The target is the small ribosomal subunit protein uS9. The site is a largely hydrophobic patch where strands and helices meet, bordered by loops with several acidic side chains.

Target sequence: MAKDDRFIATGKRKRSVARVIILPGDGQISINDREIEEYFPRARHRTVVNSPLVATGYESNVNIKIRVHGGGISGQAGAVRHGIARALTEVDPELRPELKRRGFLTRDARAKERRKAGLKKARKRPQFSKR

The starting design is a 70-residue minibinder with two helices: SLEARIRMFERRLRRFRRKQRRLQRERAYFRRHGDDDDRAEVEDDLYRIARQIRFLETILQAAREKARNQ

Co-folded model of the target and the binder:
């Protein structure tokens, strides 16, 4: 694989730090040399990790290699999500508005949930009807 | 669907290729009218867009191959 075919970014959440490498591929995710199901046995954390890929349509077309350390498992899942979102903006800057709107480019995912509930009327684009 | 995904990537690649053509025209303009900072910036932009185009081309090639095999 050529060096220029990969994009790299760092994600952070609380005390967790993730270095993310994204490459063209078939949807494989490796975390500290383990499969995502092994590293994150709970579906909630796997959903967090996959969410930027699903939002941008890349989930089955990239491979992602991740080194993550620090904090607990939930913080690491958040750091990984943040890093994947930043790597995707390096791949395609036009993805940034959607990733920002969903809160994937902030280190604190809880702020996005509160903004979505409280700031819907102030946004240019209507909020999704989730609740 | 795989076909909708291919169309999405094709639209993204067309946008990148249009941006690359704009950057190539800017490079020609800055060779005549820009300073060293202008020229360096556009060369960096051209390097970056080329990497982004290759990434999407690789994705599209694989996705089209998969569609032929389904």
């Amino acid at each position: 694989m050529a060096k220029d075919d990969r994009f790299i970014a760092t994600g952070k959440r609380k005390r967790s730090v993730a270095r993310v490498i994204i490459l063209p591929g078939d949807g494989q995710i490796s975390i500290n040399d383990r499969e995502i199901e092994e590293y994150f046995p709970r579906a909630r954390h796997r959903t967090v990790v996959n969410s930027p890929l699903v939002a941008t349509g890349y989930e089955s077309n990239v491979n992602i290699k991740i080194r993550v350390h620090g904090g607990g498992i939930s913080g690491q899942a958040g750091a990984v999500r943040h890093g994947i979102a930043r790597a995707l903006t390096e791949v395609d800057p036009e993805l940034r508005p959607e990733l920002k709107r969903r809160g994937f480019l902030t280190r604190d995912a809880r702020a996005k949930e509160r903004r979505k509930a409280g700031l819907k009327k102030a946004r240019k684009r209507p909020q999704f009807s989730k609740r | 669907s795989l076909e909708a995904r291919i169309r999405m990537f094709e639209r993204r690649l067309r946008r990148f290729r249009r941006k690359q053509r704009r950057l190539q025209r800017e490079r020609a303009y800055f060779r005549r009218h820009g300073d060293d900072d202008d020229r360096a910036e556009v060369e960096d932009d051209l390097y970056r867009i080329a990497r982004q185009i290759r990434f999407l081309e690789t994705i599209l090639q694989a996705a089209r191959e998969k569609a032929r095999n389904q």

All structures and outcomes here are computed predictions, and none has been tested experimentally. Each mutant is made from the best design so far, the incumbent, and its substitutions carry forward only if it replaces that design. Substituted residues always belong to the binder.

What does M8→G + F9→Y + Q52→E + I59→S do? On the first helix, M8 touches target G57, and F9 touches target Y58 and N61. On the second, Q52 meets target F7, V91 and the E90 backbone, while I59 meets target P24, Y58 and N61.

Predicted affinity is far lower, and no reliable complex emerges. Removing two hydrophobic side chains and putting a negative charge near target E90 could both contribute.

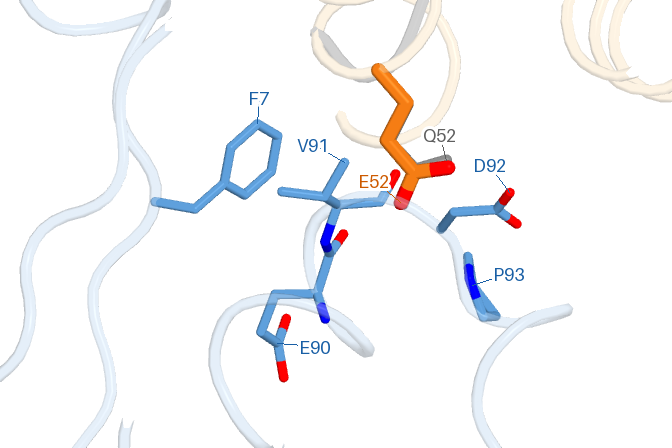
Q52→E is overlaid on the earlier pose near target F7, E90 and V91, with the old side chain gray, the new one orange and target residues blue. Only one of the repeated predictions is pictured each time, with dashes for its possible hydrogen bonds; a bond that most other predictions lack is treated as absent in the text.

How does F30→W fare, given that F30, on the first helix, has no lasting target contact?

The predicted effect is positive, making this mutant the incumbent. W30 grazes target K124, and binder Y29 now rests on target P126. The larger ring may help this end of the helix settle against the target's C-terminal region.

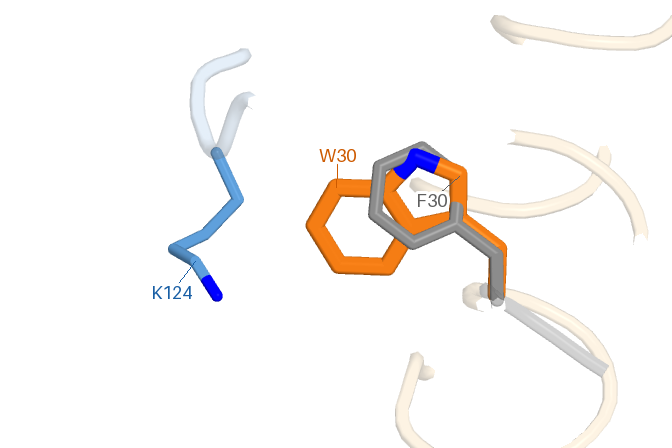
F30→W appears beside target K124, with the old binder overlaid on the new pose.

What follows from F9→N + R51→N? F9 lies against target Y58 and N61, while R51, on the second helix, touches target F7 and hydrogen-bonds to the backbone of target R6.

The modelled interaction gets much weaker, leaving the binder's placement uncertain. Short, polar asparagine probably replaces neither the ring's surface nor arginine's reach.

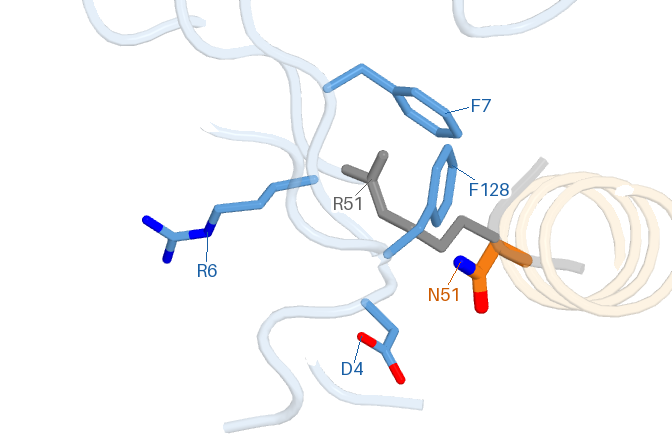
R51→N is shown with target D4, R6 and F7.

What is the effect of F16→L + Q52→A? F16, on the first helix, rests on target D92, and Q52 contacts target F7, V91 and the E90 backbone.

Predicted affinity is lower. L16 still meets target D92, but A52 only brushes its neighbours and loses the hydrogen bond. That loss is a plausible cause, though the two substitutions cannot be separated.

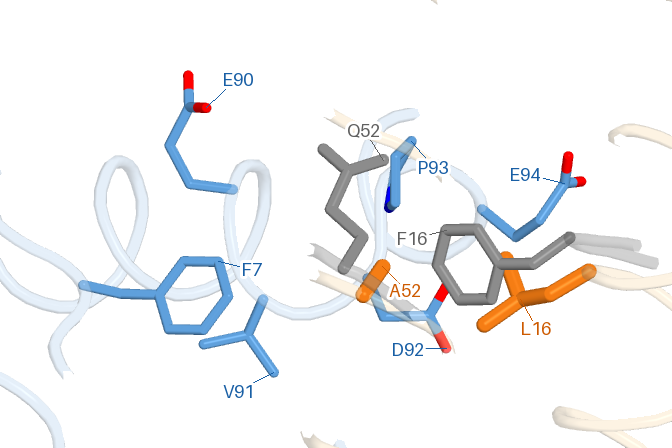
F16→L and Q52→A are shown with target F7, E90, V91 and D92.

How does R5→Q + R15→H + F16→W + F55→Q compare? On the first helix, R5 bonds to target G57, E59 and N61, R15 meets target D92 and E94, and F16 touches target D92. On the second, F55 sits among target F7, I22, L23, P24, V62 and V91.

The predicted effect is strongly negative, with no dependable pose. A polar amide probably suits the hydrophobic patch poorly, and two salt-bridging arginines disappear as well.

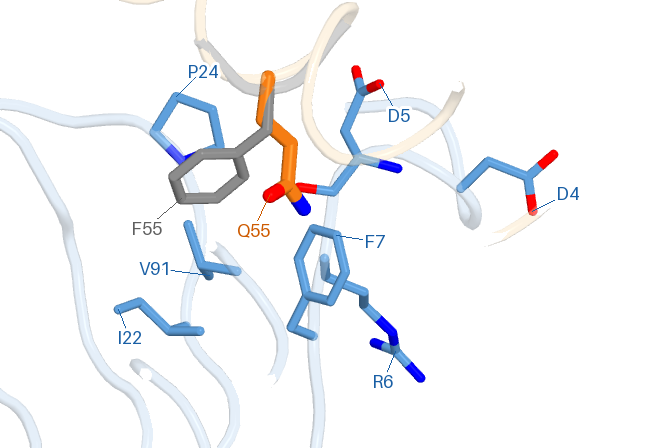
F55→Q is overlaid on the earlier pose near target F7, I22, P24 and V91.

What happens with R5→K + E26→L + Q52→R? R5 engages the target loop from G57 to N61, E26 on the first helix touches target P126, and Q52 meets target F7, E90 and V91.

The modelled interaction gets stronger, and all three substitutions enter the incumbent. K5 keeps the loop bonds, including the salt bridge to target E59, and adds a hydrogen bond to target S60. R52 preserves glutamine's contacts and reaches target P93, while L26 has no steady partner. The additions at 5 and 52 may outweigh the loss at 26.

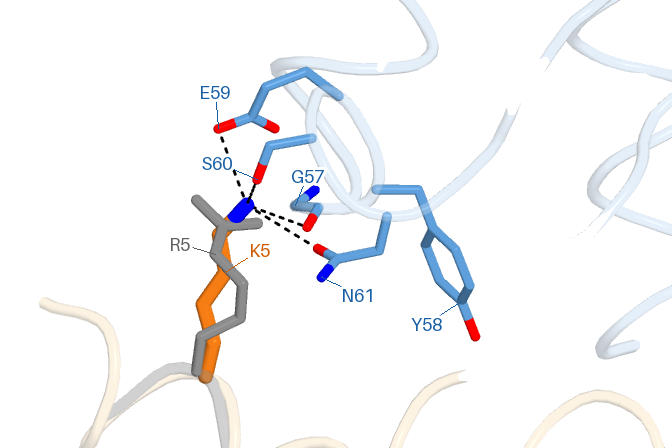
R5→K is shown with target G57, E59, S60 and N61.

What does F16→E + F55→L do, when F16 rests on target D92 and F55 fills the hydrophobic patch?

Its predicted effect is negative. E16 puts like charge beside target D92, and L55 retains only target F7, P24 and V91. Elsewhere, binder R15, R52 and I59 lose contacts, while binder K19 and R54 gain salt bridges. Repulsion and looser packing probably outweigh those gains.

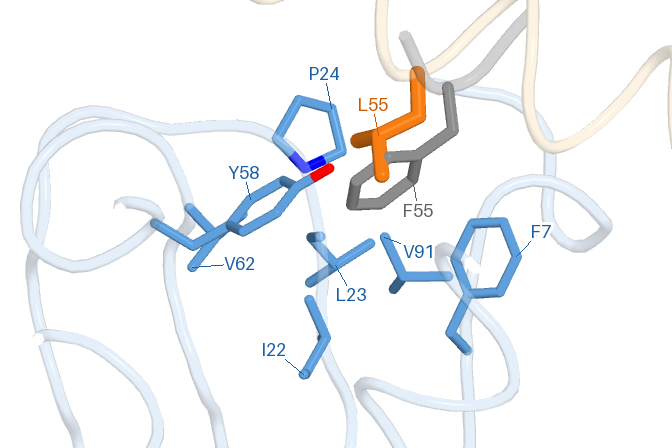
F55→L is shown among target F7, I22, L23, P24, V62 and V91.

How does W30→M fare, now that W30 has no persistent target contact in the incumbent?

Predicted affinity is much lower. M30 has no persistent contact either, so the contacts do not explain this result.

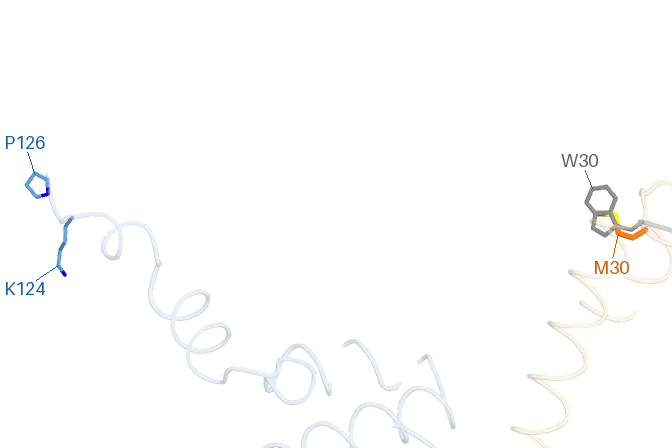
W30→M is shown near target K124 and P126.

What comes of L26→F + R52→H + F55→K + I59→H? L26 has no steady partner, R52 meets target F7, E90, V91 and P93, and F55 and I59 cover the patch around target P24.

The modelled interaction becomes far weaker, without a trustworthy pose. Burying lysine's charge among hydrophobic residues is probably costly, and the histidines may also fit poorly.

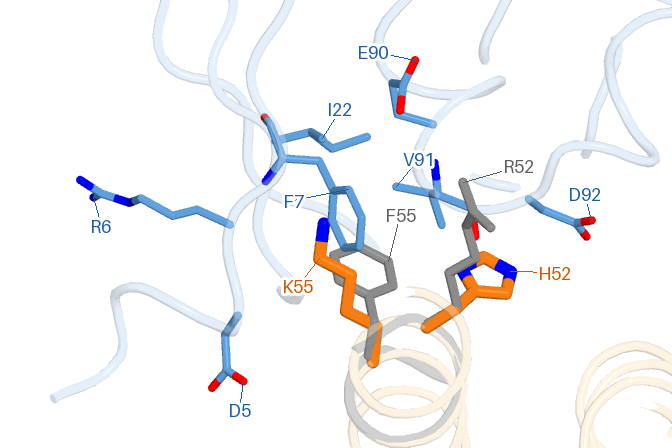
F55→K and R52→H are overlaid on the earlier pose near target F7, I22, E90 and V91.

What about Y47→L, on the second helix, where tyrosine only grazes target D4?

Predicted affinity is essentially unchanged, so the incumbent stays. L47 makes no lasting contact, while binder L26 now touches target R125. The tyrosine seems to contribute little.

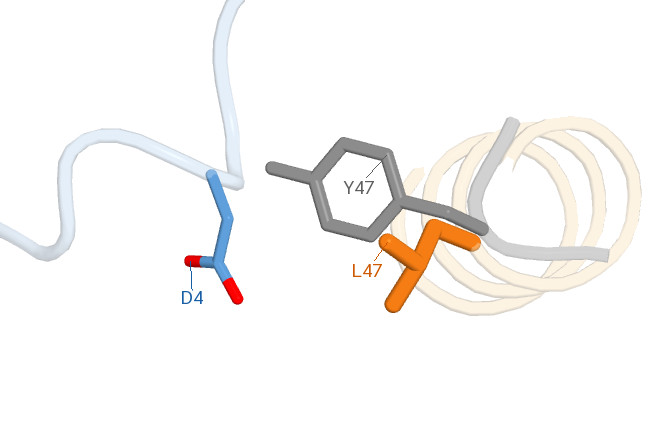
Y47→L is shown beside target D4.

How does R25→D + Y29→E compare, with neither first-helix residue steadily touching the target in the incumbent?

The predicted effect is about neutral, and neither substitution is kept. The new acids also lack steady partners, so their charges probably remain in solvent.

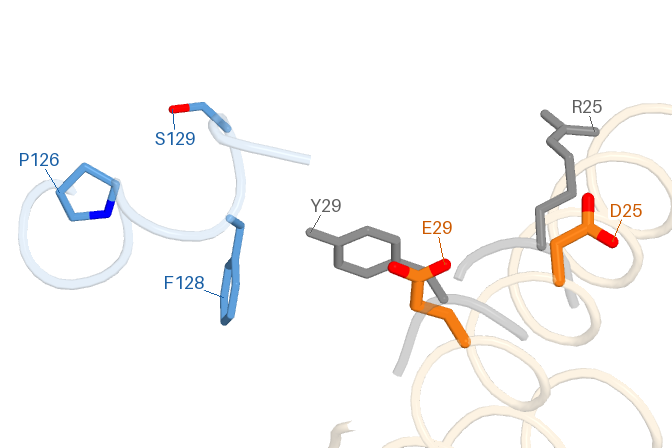
R25→D and Y29→E are shown near target P126, F128 and S129.

What does R22→G + R25→L + L26→D + R51→K do? The three first-helix residues have no stable contacts, while R51 meets target F7 and the R6 backbone.

Predicted affinity is higher, and this mutant takes over as incumbent. L25 lies against target F128, D26 hydrogen-bonds to target S129, and G22 brushes both. K51 keeps arginine's contacts and adds target D4. A closer fit to the target's C-terminal region may be responsible, though no single substitution can be credited.

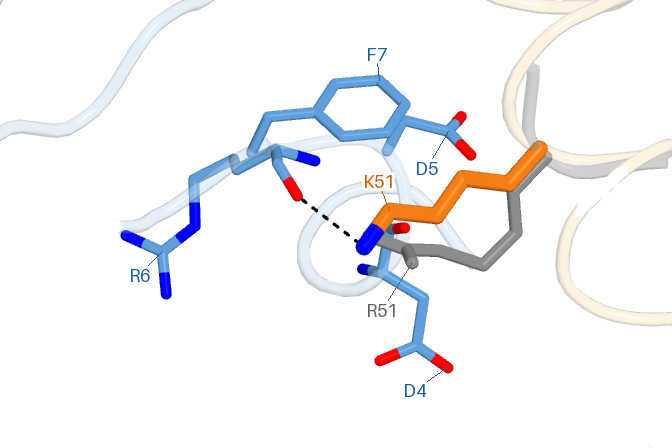
R51→K is shown with target D4, R6 and F7.

What happens when F9→Y + F55→Y adds a hydroxyl to each ring? F9 touches target Y58 and N61, and F55 occupies the hydrophobic patch.

The predicted effect is sharply negative, and the binder has no well-defined position. Either hydroxyl might crowd its neighbours or be buried without a hydrogen-bond partner.

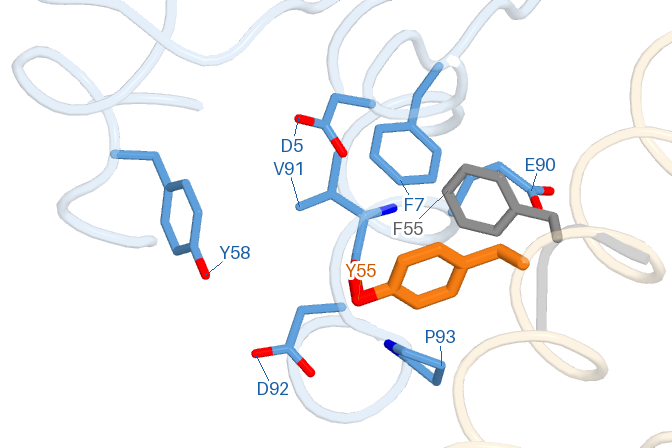
F55→Y is shown with target F7, Y58 and V91.

How does R54→E + I59→K fare? R54, on the second helix, lightly touches target D4, while I59 rests on target P24, Y58 and N61.

This gives a much weaker modelled interaction and no reliable pose. Glutamate near the target's acidic N-terminal loop and lysine at a hydrophobic contact are both plausible penalties.

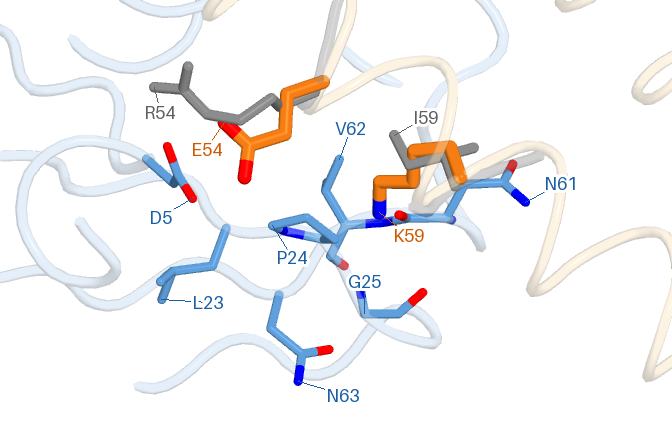
R54→E and I59→K are overlaid on the earlier pose near target D5, P24 and N61.

What does F55→Y do alone, where phenylalanine contacts target F7, I22, L23, P24, V62 and V91?

Predicted affinity is far lower, with no convincing arrangement of the complex. One hydroxyl is enough, which suggests that this patch lacks the room or the polar partner for it. The effect of F9→Y alone remains unknown.

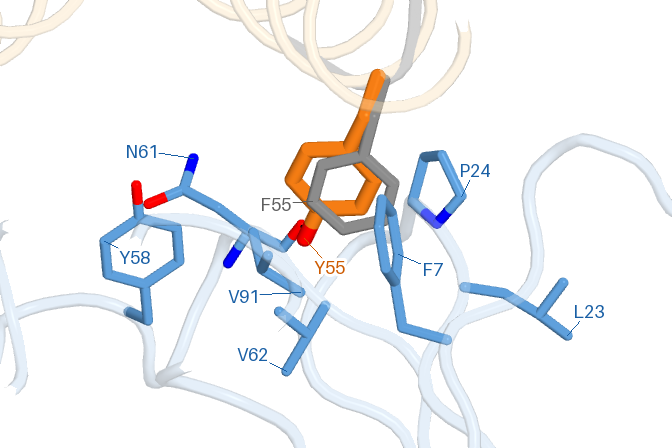
F55→Y is shown among target F7, L23, P24, V62 and V91.

What follows from F9→S + R12→M + D26→Q, all on the first helix? F9 touches target Y58 and N61, R12 hydrogen-bonds to the backbone of target T56, and D26 bonds to target S129.

The modelled interaction gets far weaker, and its geometry is uncertain. Serine lacks the ring's packing surface and methionine cannot donate arginine's hydrogen bond, so either could contribute, as could the change at 26.

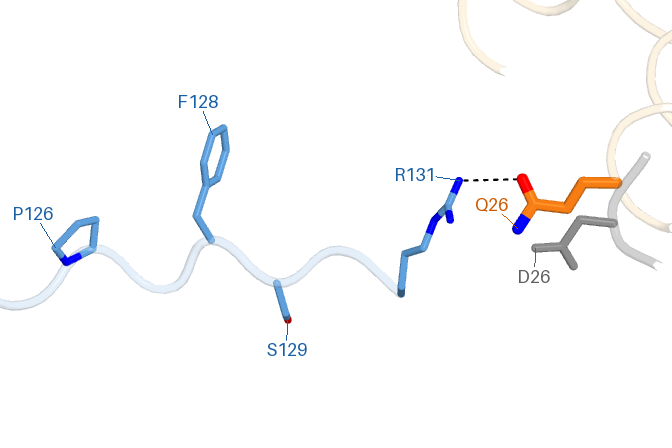
D26→Q is shown with target P126, F128, S129 and R131.

How does E41→G + R52→Q + I59→V, all on the second helix, compare? E41 grazes target L119, R52 meets target F7, E90, V91 and P93, and I59 touches target P24, Y58 and N61.

There is a large negative predicted effect. G41 has no steady contact, Q52 loses target V91 and P93, and V59 loses target Y58. Binder M8 and R15 also lose contacts. Shorter side chains may loosen the interface, and glycine may destabilize the helix.

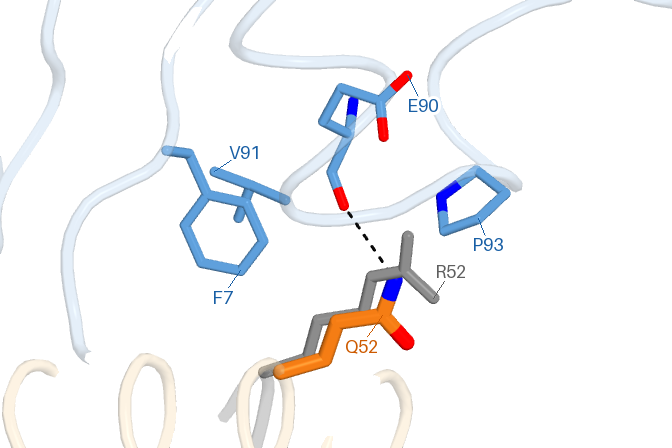
R52→Q is shown with target F7, E90, V91 and P93.

What is the effect of R12→L + K51→L + I59→N? R12 bonds to the backbone of target T56, K51 meets target D4, F7 and the R6 backbone, and I59 contacts target P24, Y58 and N61.

Predicted affinity ends up much lower, with no dependable pose. The chemistry is probably mismatched both ways, as leucines replace hydrogen-bond donors and an amide replaces a hydrophobic side chain.

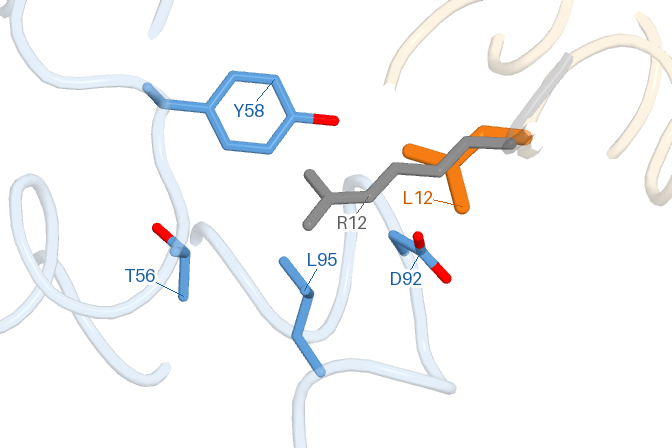
R12→L is overlaid on the earlier pose near target T56, Y58, D92 and L95.

What does I6→V + D38→N do, with one residue on each helix and neither in steady contact with the target?

The modelled interaction gets stronger, and the mutant becomes the incumbent. V6 has no lasting contact and N38 only brushes target K124, so the contacts offer little explanation.

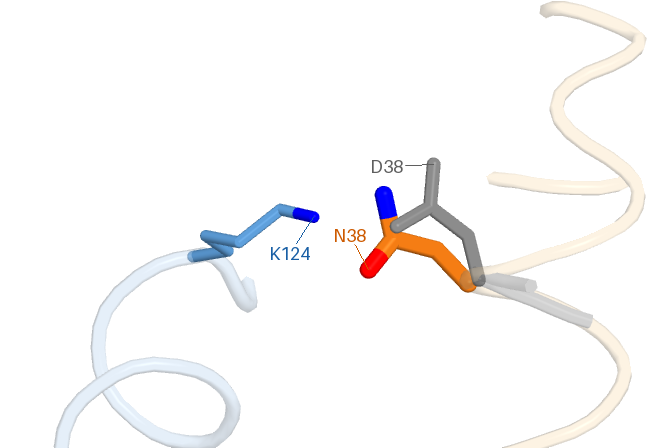
D38→N is shown beside target K124.

This incumbent is the best design overall, with far higher predicted affinity than the start and a confidently modelled interface. It carries R5→K + I6→V + R22→G + R25→L + E26→D + F30→W + D38→N + R51→K + Q52→R.

Final sequence: SLEAKVRMFERRLRRFRRKQRGLQLDRAYWRRHGDDDNRAEVEDDLYRIAKRIRFLETILQAAREKARNQ

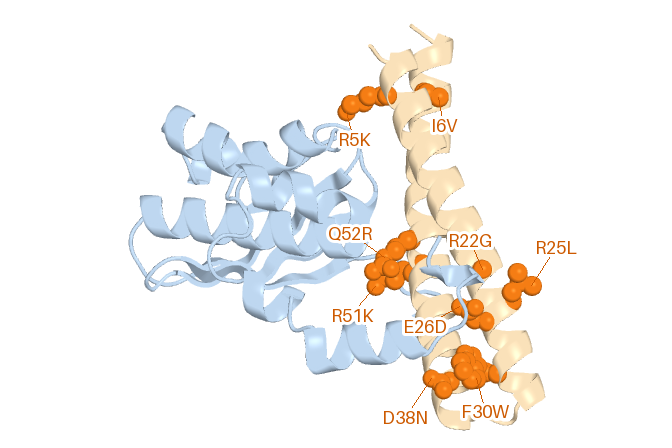
The final complex is shown with the target pale blue, the binder pale orange and side chains that differ from the start as orange spheres.

Against this target, the predictions favor a hydrophobic centre: phenylalanine at binder position 55 for the patch around target F7, P24 and V91, with binder I59 and F9 against target Y58 and N61. The evidence is direct for 55, whereas 9 and 59 change only alongside other positions.

Around that centre, they favor long, positively charged side chains that donate hydrogen bonds to the target backbone. Binder K5, R12, K51 and R52 reach target G57, T56, R6 and E90 respectively, and all but R12 also form salt bridges. At the target's C-terminal region, the best model places binder L25 on target F128, binder D26 at target S129, and binder W30 on target R125 and P126. Tryptophan at 30 is preferred over both phenylalanine and methionine.

The predictions argue against polar or charged groups at 55, even tyrosine's hydroxyl. With less certainty, because the substitutions come in combination, they also disfavor smaller or polar residues at 9 and 59, leucine at 55, short side chains at 51 and 52, and acids facing the target's acidic border.